Our target is an NAD(P)-dependent oxidoreductase from Chitinophaga.

Target sequence: MKPYTTIALLGGTGKSGQYLVQQLLQQHFAIRMLIRQEYPPAPTITVVQGDARDLNAVRQLVKGADAVISTIGQRGNDLPIFSTATANVIQAMQEEGIRRYILTTGLSVNTMTDQKSPWVAQATDWMYTHYPQTTSDKQHEYELLRNSSLDWTLIRLPLIELTHEAPAVISSLTDCPGNKISATSLGKFLTMQLNDQQFYHSAPFIANAESLSTP

We start from this 72-residue minibinder: MEIIIKKEEISDDGKKFYEYDFSDEFAKLILQLLRIFGINIKRFYFNDDDTVTVIDSDNNIIEIVFDFLIDN

Backbone model:
Amino acid sequence: MKPYTTIALLGGTGKSGQYLVQQLLQQHFAIRMLIRQEYPPAPTITVVQGDARDLNAVRQLVKGADAVISTIGQRGNDLPIFSTATANVIQAMQEEGIRRYILTTGLSVNTMTDQKSPWVAQATDWMYTHYPQTTSDKQHEYELLRNSSLDWTLIRLPLIELTHEAPAVISSLTDCPGNKISATSLGKFLTMQLNDQQFYHSAPFIANAESLSTP
Amino acid sequence: MEIIIKKEEISDDGKKFYEYDFSDEFAKLILQLLRIFGINIKRFYFNDDDTVTVIDSDNNIIEIVFDFLIDN
Repeated sequence: MKPYTTIALLGGTGKSGQYLVQQLLQQHFAIRMLIRQEYPPAPTITVVQGDARDLNAVRQLVKGADAVISTIGQRGNDLPIFSTATANVIQAMQEEGIRRYILTTGLSVNTMTDQKSPWVAQATDWMYTHYPQTTSDKQHEYELLRNSSLDWTLIRLPLIELTHEAPAVISSLTDCPGNKISATSLGKFLTMQLNDQQFYHSAPFIANAESLSTP
Repeated sequence: MEIIIKKEEISDDGKKFYEYDFSDEFAKLILQLLRIFGINIKRFYFNDDDTVTVIDSDNNIIEIVFDFLIDN
């Protein structure tokens, strides 16, 4: 039995999400992709038209998928999306009996295992100061995942660099190990999580090995 | 902390450049965040697609997306 052949994707039209789509297609996954607008048909991409805030749209997205990956983002003045989208995904996945949920977030999410360095703590405080609603919503998303029955992995990201360079990735459960992640490195890492159980029920930080830590 | 804004420049392709000479509170916030991440900034500018181009002190060009500016 193949572990995963069809991936439901949220955020696939975003700047970093497009790099993930490329990785999934190169590895011969079929994609079910949630898009608010019309999208041209492709042989290996099924478009589900709708909004992640709409439970019925998420139900249709998840139906027929083997796993879910989300790189969903939010513009700063929009209504919070993170916990609402993840609540819908959790419910739809439970209804379909699908367990693997891989998603991204920023550095601000706090866990019990954190040993955040001063700069990571400062970045966290900066987000609470300037984007309190968004930042609290990302924390609430983490709490929803913790209380779910899914095999989830919540990846905490530093700055995302849009590049086709793919330096090596370092991960840590306690602190962010660098200041940048290549969108290509990220896409490859997310795809690898489909068949890797190391980070089930955990929220690793990742960064490129060559990125610099702050003082 | 008060950030001293040096100037805003517009390149031949219409992009705006900022080097501490900001008139925009948003640009000041982005500078603070880049400094927290330890990026040694020579200059940066906002692109029309909500990405930020950073030129570091070694003249490397880094195009960055922020998770709070990402569209779904």

The site combines a helical face bearing Trp119 and Trp126, a strand running from Leu159 to Glu161, and loops carrying Lys15 and Arg75. The binder lays its first helix against the tryptophans and pairs its fifth strand with the target's strand. Every structure and outcome here is a computed prediction, untested by experiment.

Each mutant edits the binder and is compared with the parent sequence, the best design so far.

## Mutant 1

We begin with Ile62Gln, Glu63Lys and Val65Asp, all on the fifth strand. Ile62 touches the target's Glu161, Glu63 pairs its backbone with Leu162, and Val65 pairs with Ile160 while resting on Lys15 and Leu162. Modelled in the complex, this mutant seems about as strong a binder as the parent sequence, which stays.

The backbone pairing survives. Gln62 gains a hydrogen bond to the target's Lys180, and Asp65 forms a salt bridge with Lys15, but binder Asp49 loses its own bridge there, perhaps cancelling the benefit.

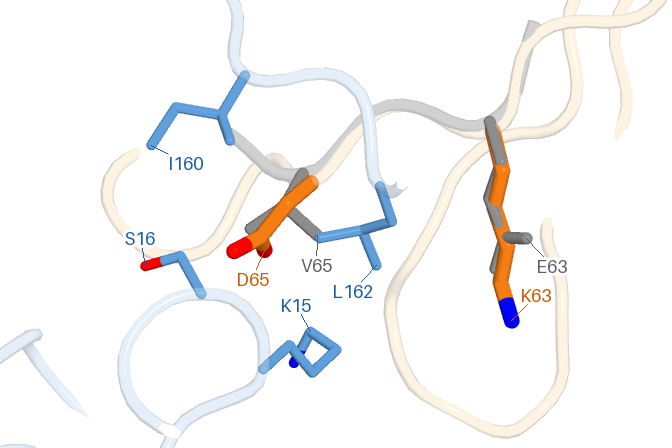
Val65Asp and Glu63Lys near target Lys15, Ile160 and Leu162, with old side chains gray, new ones orange and target residues blue. Here and below, any dashes link polar atoms that lie close in one sampled model; a bond that most other predictions lack is treated as absent in the text.

## Mutant 2

Next come Thr51Ile and Glu63Lys. Both original residues touch the target's Leu162, and Thr51 also meets Lys15. With these in place, predicted binding is much the same, and neither is kept.

Ile51 has the same partners as threonine, and Lys63 preserves the backbone bond, which plausibly matters more here than charge.

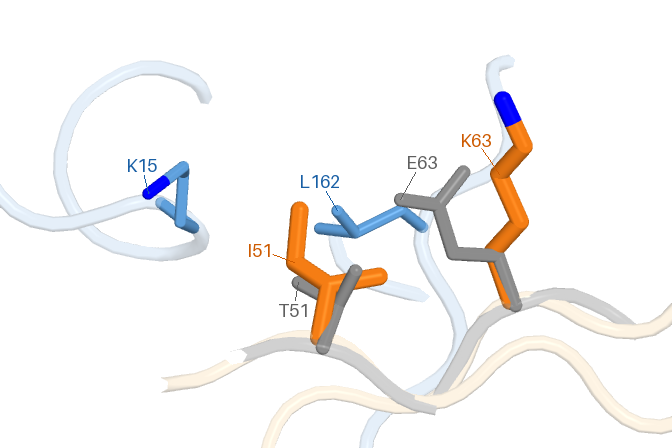
Glu63Lys and Thr51Ile beside target Lys15 and Leu162.

## Mutant 3

Now take Glu63Phe and Asn72Lys. Glu63 pairs with the target's Leu162, while Asn72 has no steady partner. After these edits, the binder is expected to bind about as before, so we keep the parent sequence.

Phe63 holds the backbone bond without packing on Leu162, and Lys72 finds no lasting contact. Position 63 appears indifferent to its side chain.

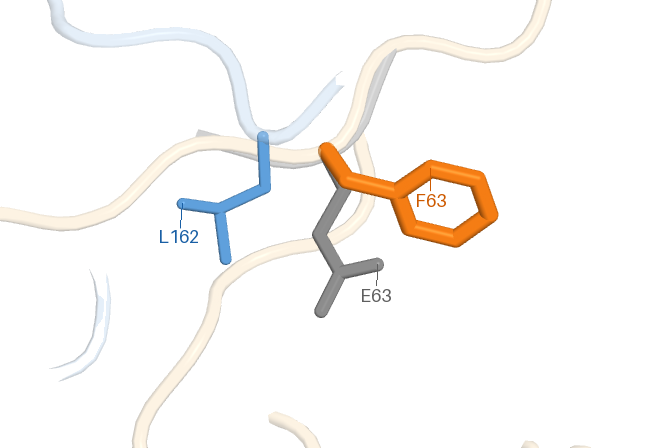
Glu63Phe beside target Leu162.

## Mutant 4

Here we have Leu34Tyr and Asp67Val. Leu34 grazes the target's Leu159, and Asp67 forms a salt bridge with Lys138. Should both edits be made, recognition is predicted to deteriorate sharply, so we drop them.

No reliable binding geometry emerges. Valine cannot form that bridge, and tyrosine may crowd the helix, but we cannot separate the two effects.

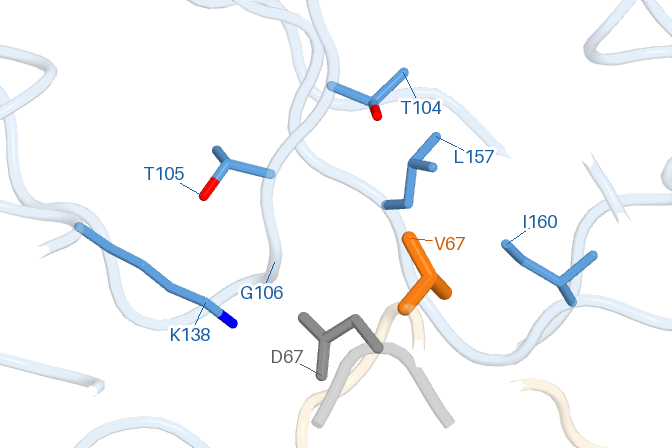
Asp67Val with target Gly106, Lys138 and Ile160.

## Mutant 5

This mutant combines Phe37Trp, Asp49Glu and Ile64Gln. Phe37 nestles among the target's Leu107, Trp119, Pro158, Leu159 and Asn179. Asp49 bridges to Lys15, and Ile64 rests on Leu159. Together, the edits badly hurt predicted binding and are discarded.

The binder has no convincing placement. Tryptophan may overfill the pocket, or polar glutamine may suit Leu159 poorly.

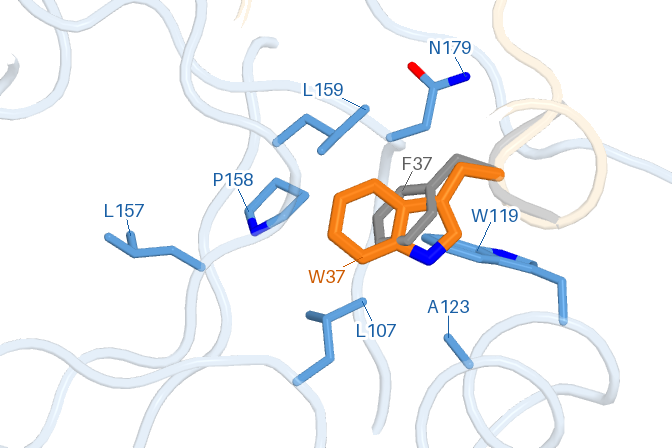
Phe37Trp among target Leu107, Trp119, Pro158 and Leu159.

## Mutant 6

Consider Phe37Ala, Gly38Ser and Ile64Thr. Phe37 occupies that pocket, Gly38 brushes the target's Asn179 and Thr214, and Ile64 contacts Leu159. This mutant is a far weaker predicted binder than the parent sequence, which stands.

Again the placement is uncertain. Alanine and threonine both remove nonpolar surface around the target's Leu159, a plausible cause, though serine may contribute.

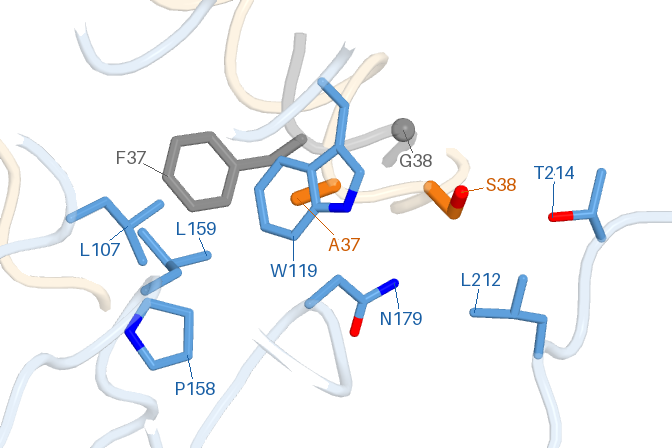
Phe37Ala and Gly38Ser near target Trp119, Leu159 and Asn179.

## Mutant 7

We turn to Leu33Tyr and Phe37Met, one helical turn apart. Leu33 touches only the target's Trp126, while Phe37 sits in the pocket by Trp119. In the modelled complex, this mutant appears to be a stronger binder, and it becomes the parent sequence.

Tyr33 keeps Trp126 and also reaches Ala123 and Leu159. Flexible Met37 retains the hydrophobic pocket contacts and the backbone hydrogen bond to Asn179. Tyrosine's broader coverage may explain the gain, although the edits arrive together.

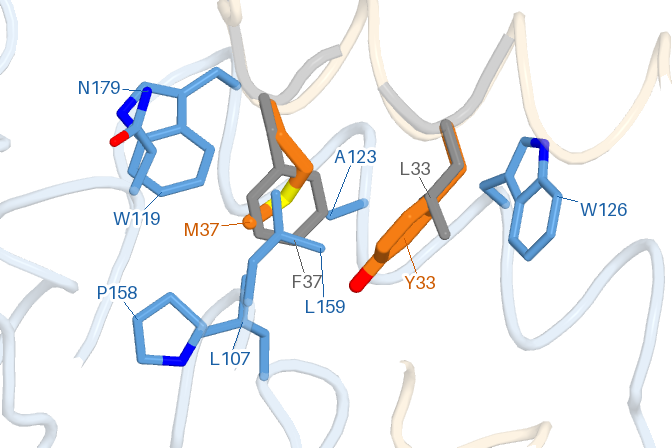
Phe37Met and Leu33Tyr against target Trp119, Ala123, Trp126 and Leu159.

## Mutant 8

The edits are Gly38Arg and Asn72Asp. Gly38 scarcely reaches the target's Asn179. In this parent's model, Asn72 touches the target's Ile72 and hydrogen-bonds to Gly73. With both in place, predicted binding is better, and we carry both forward.

Arg38 lies against the target's Trp119, bonds through its backbone to Asn179 and forms a salt bridge with Glu210. Asp72 bridges to Arg36 and Arg75. Complementary charges at both sites probably outweigh the bonds lost elsewhere, including binder Asp50's bridge to Arg75.

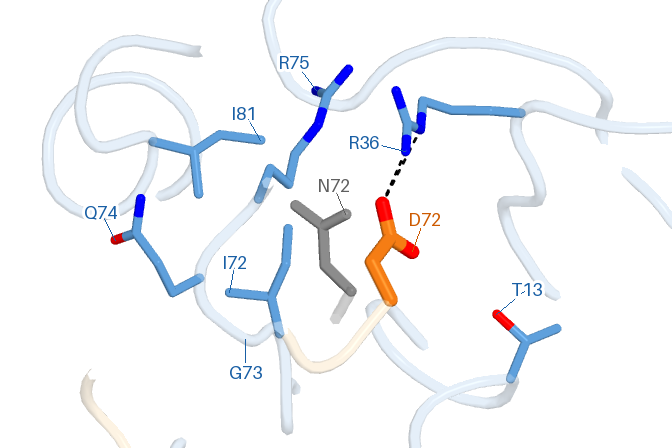
Asn72Asp near target Arg36, Gly73 and Arg75.

## Mutant 9

Next are Ile39Ala and Val65Lys. Ile39 rests on the target's Leu159 and Lys180, and Val65 on Lys15 and Leu162. After these edits, expected binding is roughly unchanged, and the parent sequence remains.

Ala39 gives up most of its contact. Lys65 keeps the backbone pairing and adds packing on the target's Ser16 and Ile160. The changes may offset each other, or both may matter little.

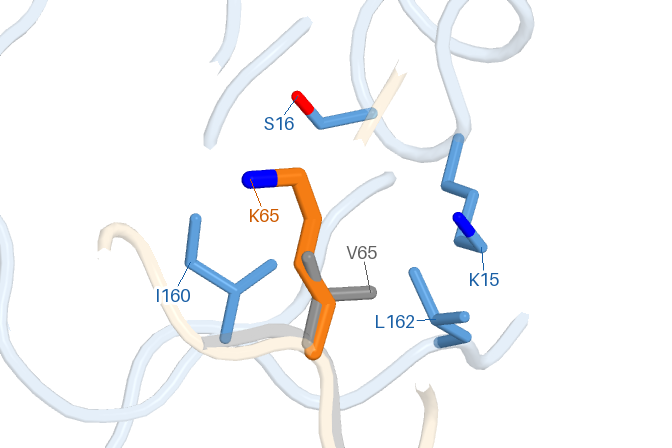
Val65Lys with target Lys15, Ser16, Ile160 and Leu162.

## Mutant 10

Now we try Tyr33Ser and Thr51Trp. Tyr33 spans the target's Ala123, Trp126 and Leu159, and Thr51 touches Lys15. Should we make these edits, predicted recognition falls steeply, so neither is retained.

Ser33 reaches only Trp126, while Trp51 keeps Lys15 and adds Leu162. Losing the ring's coverage is the likelier cause, though tryptophan's bulk could also cost something.

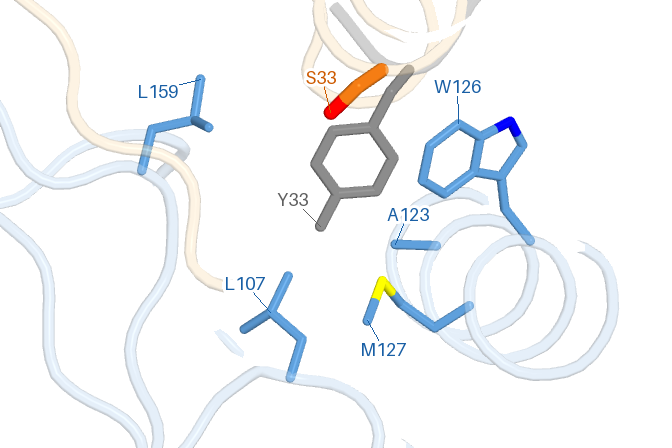
Tyr33Ser near target Ala123, Trp126 and Leu159.

## Mutant 11

This one brings Met37Phe, Arg38Gly and Val65Asp. Met37 fills the pocket, Arg38 engages the target's Trp119 and Glu210, and Val65 pairs with Ile160. The combination hurts computed binding and is set aside.

Phe37 makes the same contacts as methionine, and Asp65 adds hydrogen bonds to the target's Ser16. Gly38, however, loses arginine's packing and salt bridge, and Tyr33 slips off Ala123 and Leu159. Those losses plausibly account for the decline.

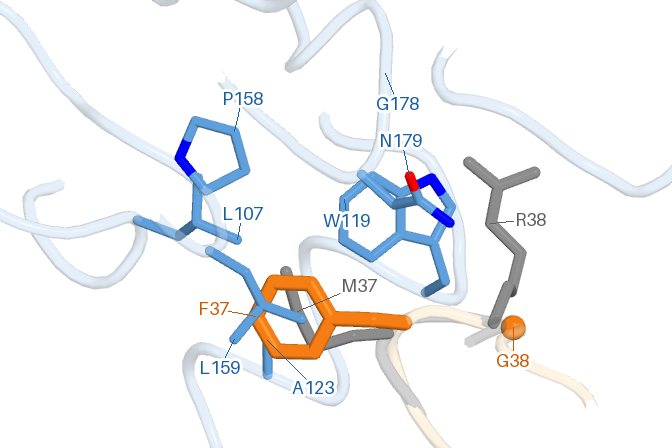
Met37Phe and Arg38Gly near target Trp119, Leu159 and Asn179.

## Mutant 12

Take Tyr33Glu with Leu69Glu. Tyr33 covers the target's Ala123, Trp126 and Leu159, whereas Leu69 only skims Gln74 and Tyr131. This mutant is predicted to be a much weaker binder than the parent sequence, which we keep.

Glu33 retains only Trp126, and Glu69 remains peripheral. A carboxylate probably suits this nonpolar patch poorly, though the second edit may share the cost.

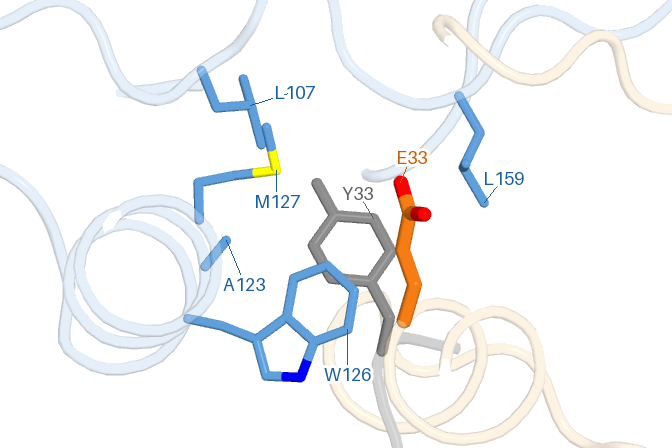
Tyr33Glu near target Ala123, Trp126 and Leu159.

## Mutant 13

Here are Glu63Lys, Ile64Leu and Ile70Leu. Glu63 pairs with the target's Leu162, and Ile64 touches Leu159. Ile70 rests on Gly76, with its backbone bonded to Lys15. Modelled with the target, this mutant looks like a stronger binder, and all three edits enter the parent sequence.

Leu64 extends to the target's Glu161 and Lys180, Leu70 adds Arg75, and binder Tyr33 now meets Met127. Lys63 keeps the same contacts and appeared in two neutral mutants, so a better fit by the leucines is the likelier explanation.

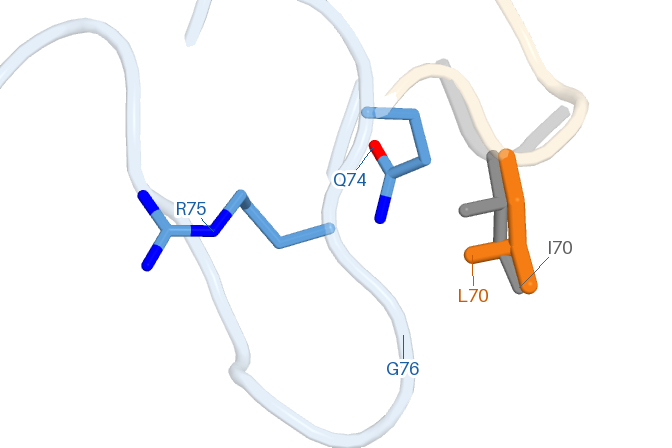
Ile70Leu beside target Gln74, Arg75 and Gly76.

## Mutant 14

We move to Asp67Gln and Leu70Tyr. Asp67 bridges to the target's Lys138, while Leu70 lies on Arg75 and Gly76 and bonds to Lys15. With these in place, predicted binding is worse, and both are dropped.

Gln67 touches the target's Ile160 but loses Lys138. Tyr70 makes only glancing contact, and binder Asp71 loses its bridge to Lys15. Either edit could be loosening the binder's tail.

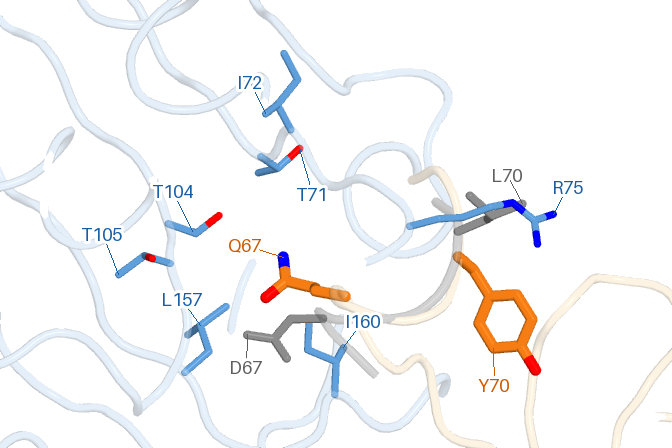
Asp67Gln and Leu70Tyr near target Ile72, Arg75 and Ile160.

## Mutant 15

Now consider Tyr33Leu and Arg38Lys. Tyr33 contacts the target's Trp126, Met127 and Leu159, and Arg38 engages Trp119, Asn179 and Glu210. After these edits, the binder is expected to bind more loosely, so the parent sequence stays.

Leu33 touches only Trp126. Lys38 keeps Trp119 and Asn179 and adds Leu212, but misses Glu210. Hydrophobicity and charge are conserved, so shape and reach probably matter at one or both positions.

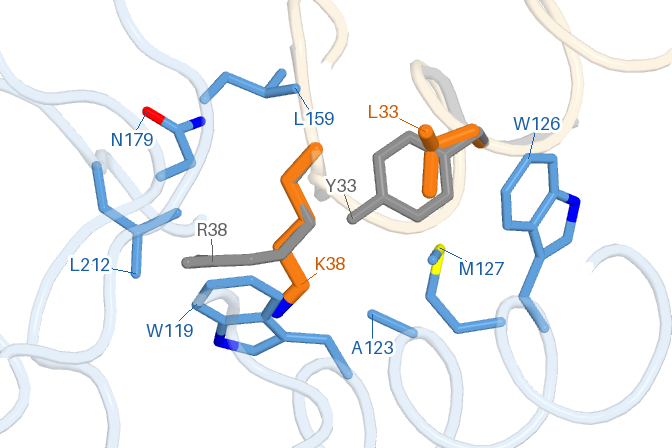
Arg38Lys and Tyr33Leu near target Trp119, Trp126, Leu159 and Asn179.

## Mutant 16

The edits here are Asp12Pro, Asp24Ser and Leu69Ile. Neither aspartate has a steady target partner, and Leu69 brushes the target's Gln74 and Tyr131. Should these be made, recognition is predicted to deteriorate, so we leave them out.

The new residues make little or no contact, yet binder Leu70 loses its hold on Lys15, Arg75 and Gly76. Isoleucine's branching may shift the tail, but the contacts do not settle the cause.

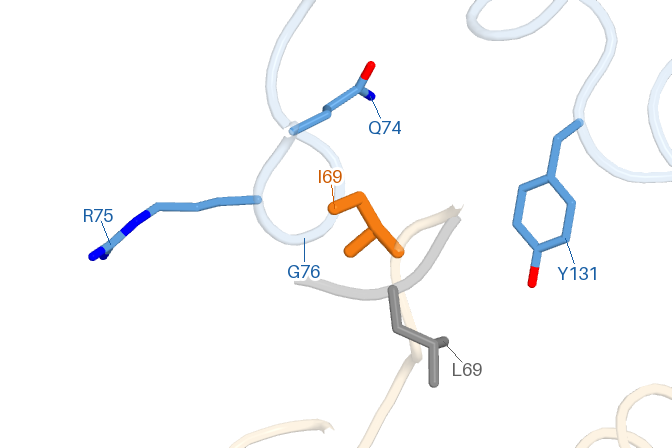
Leu69Ile near target Gln74, Gly76 and Tyr131.

## What the target wants

The best design is mutant 13, predicted to bind far better than the start, with a confidently modelled interface. It carries Leu33Tyr, Phe37Met, Gly38Arg, Glu63Lys, Ile64Leu, Ile70Leu and Asn72Asp.

Final sequence: MEIIIKKEEISDDGKKFYEYDFSDEFAKLILQYLRIMRINIKRFYFNDDDTVTVIDSDNNIIKLVFDFLLDD

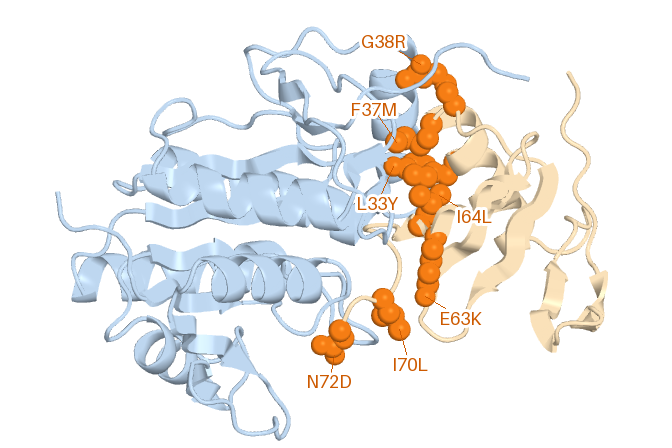
The whole final complex, with the target pale blue, the binder pale orange and side chains that differ from the start as orange spheres.

Because the edits came in groups, the lessons for single positions are inferences. The predictions favor broad nonpolar coverage of the target's Trp119, Trp126 and Leu159. That means tyrosine at binder position 33, methionine or phenylalanine at 37 and leucine at 64, alongside the unedited Leu29, Ile36 and Phe68.

Around that core, they favor matched charges: binder Arg38 for the target's Glu210, Asp67 for Lys138, and Asp72 for Arg36 and Arg75. In the tail, Leu70 packs on the target's Arg75 and Gly76 while Asp71 engages Lys15. Binder positions 63 and 65 pair with the target through their backbones and seem to accept varied side chains.

The predictions argue against small or acidic residues at 33, alanine or tryptophan at 37, polar residues at 64, tyrosine at 70, and giving up the salt bridges at 38 and 67.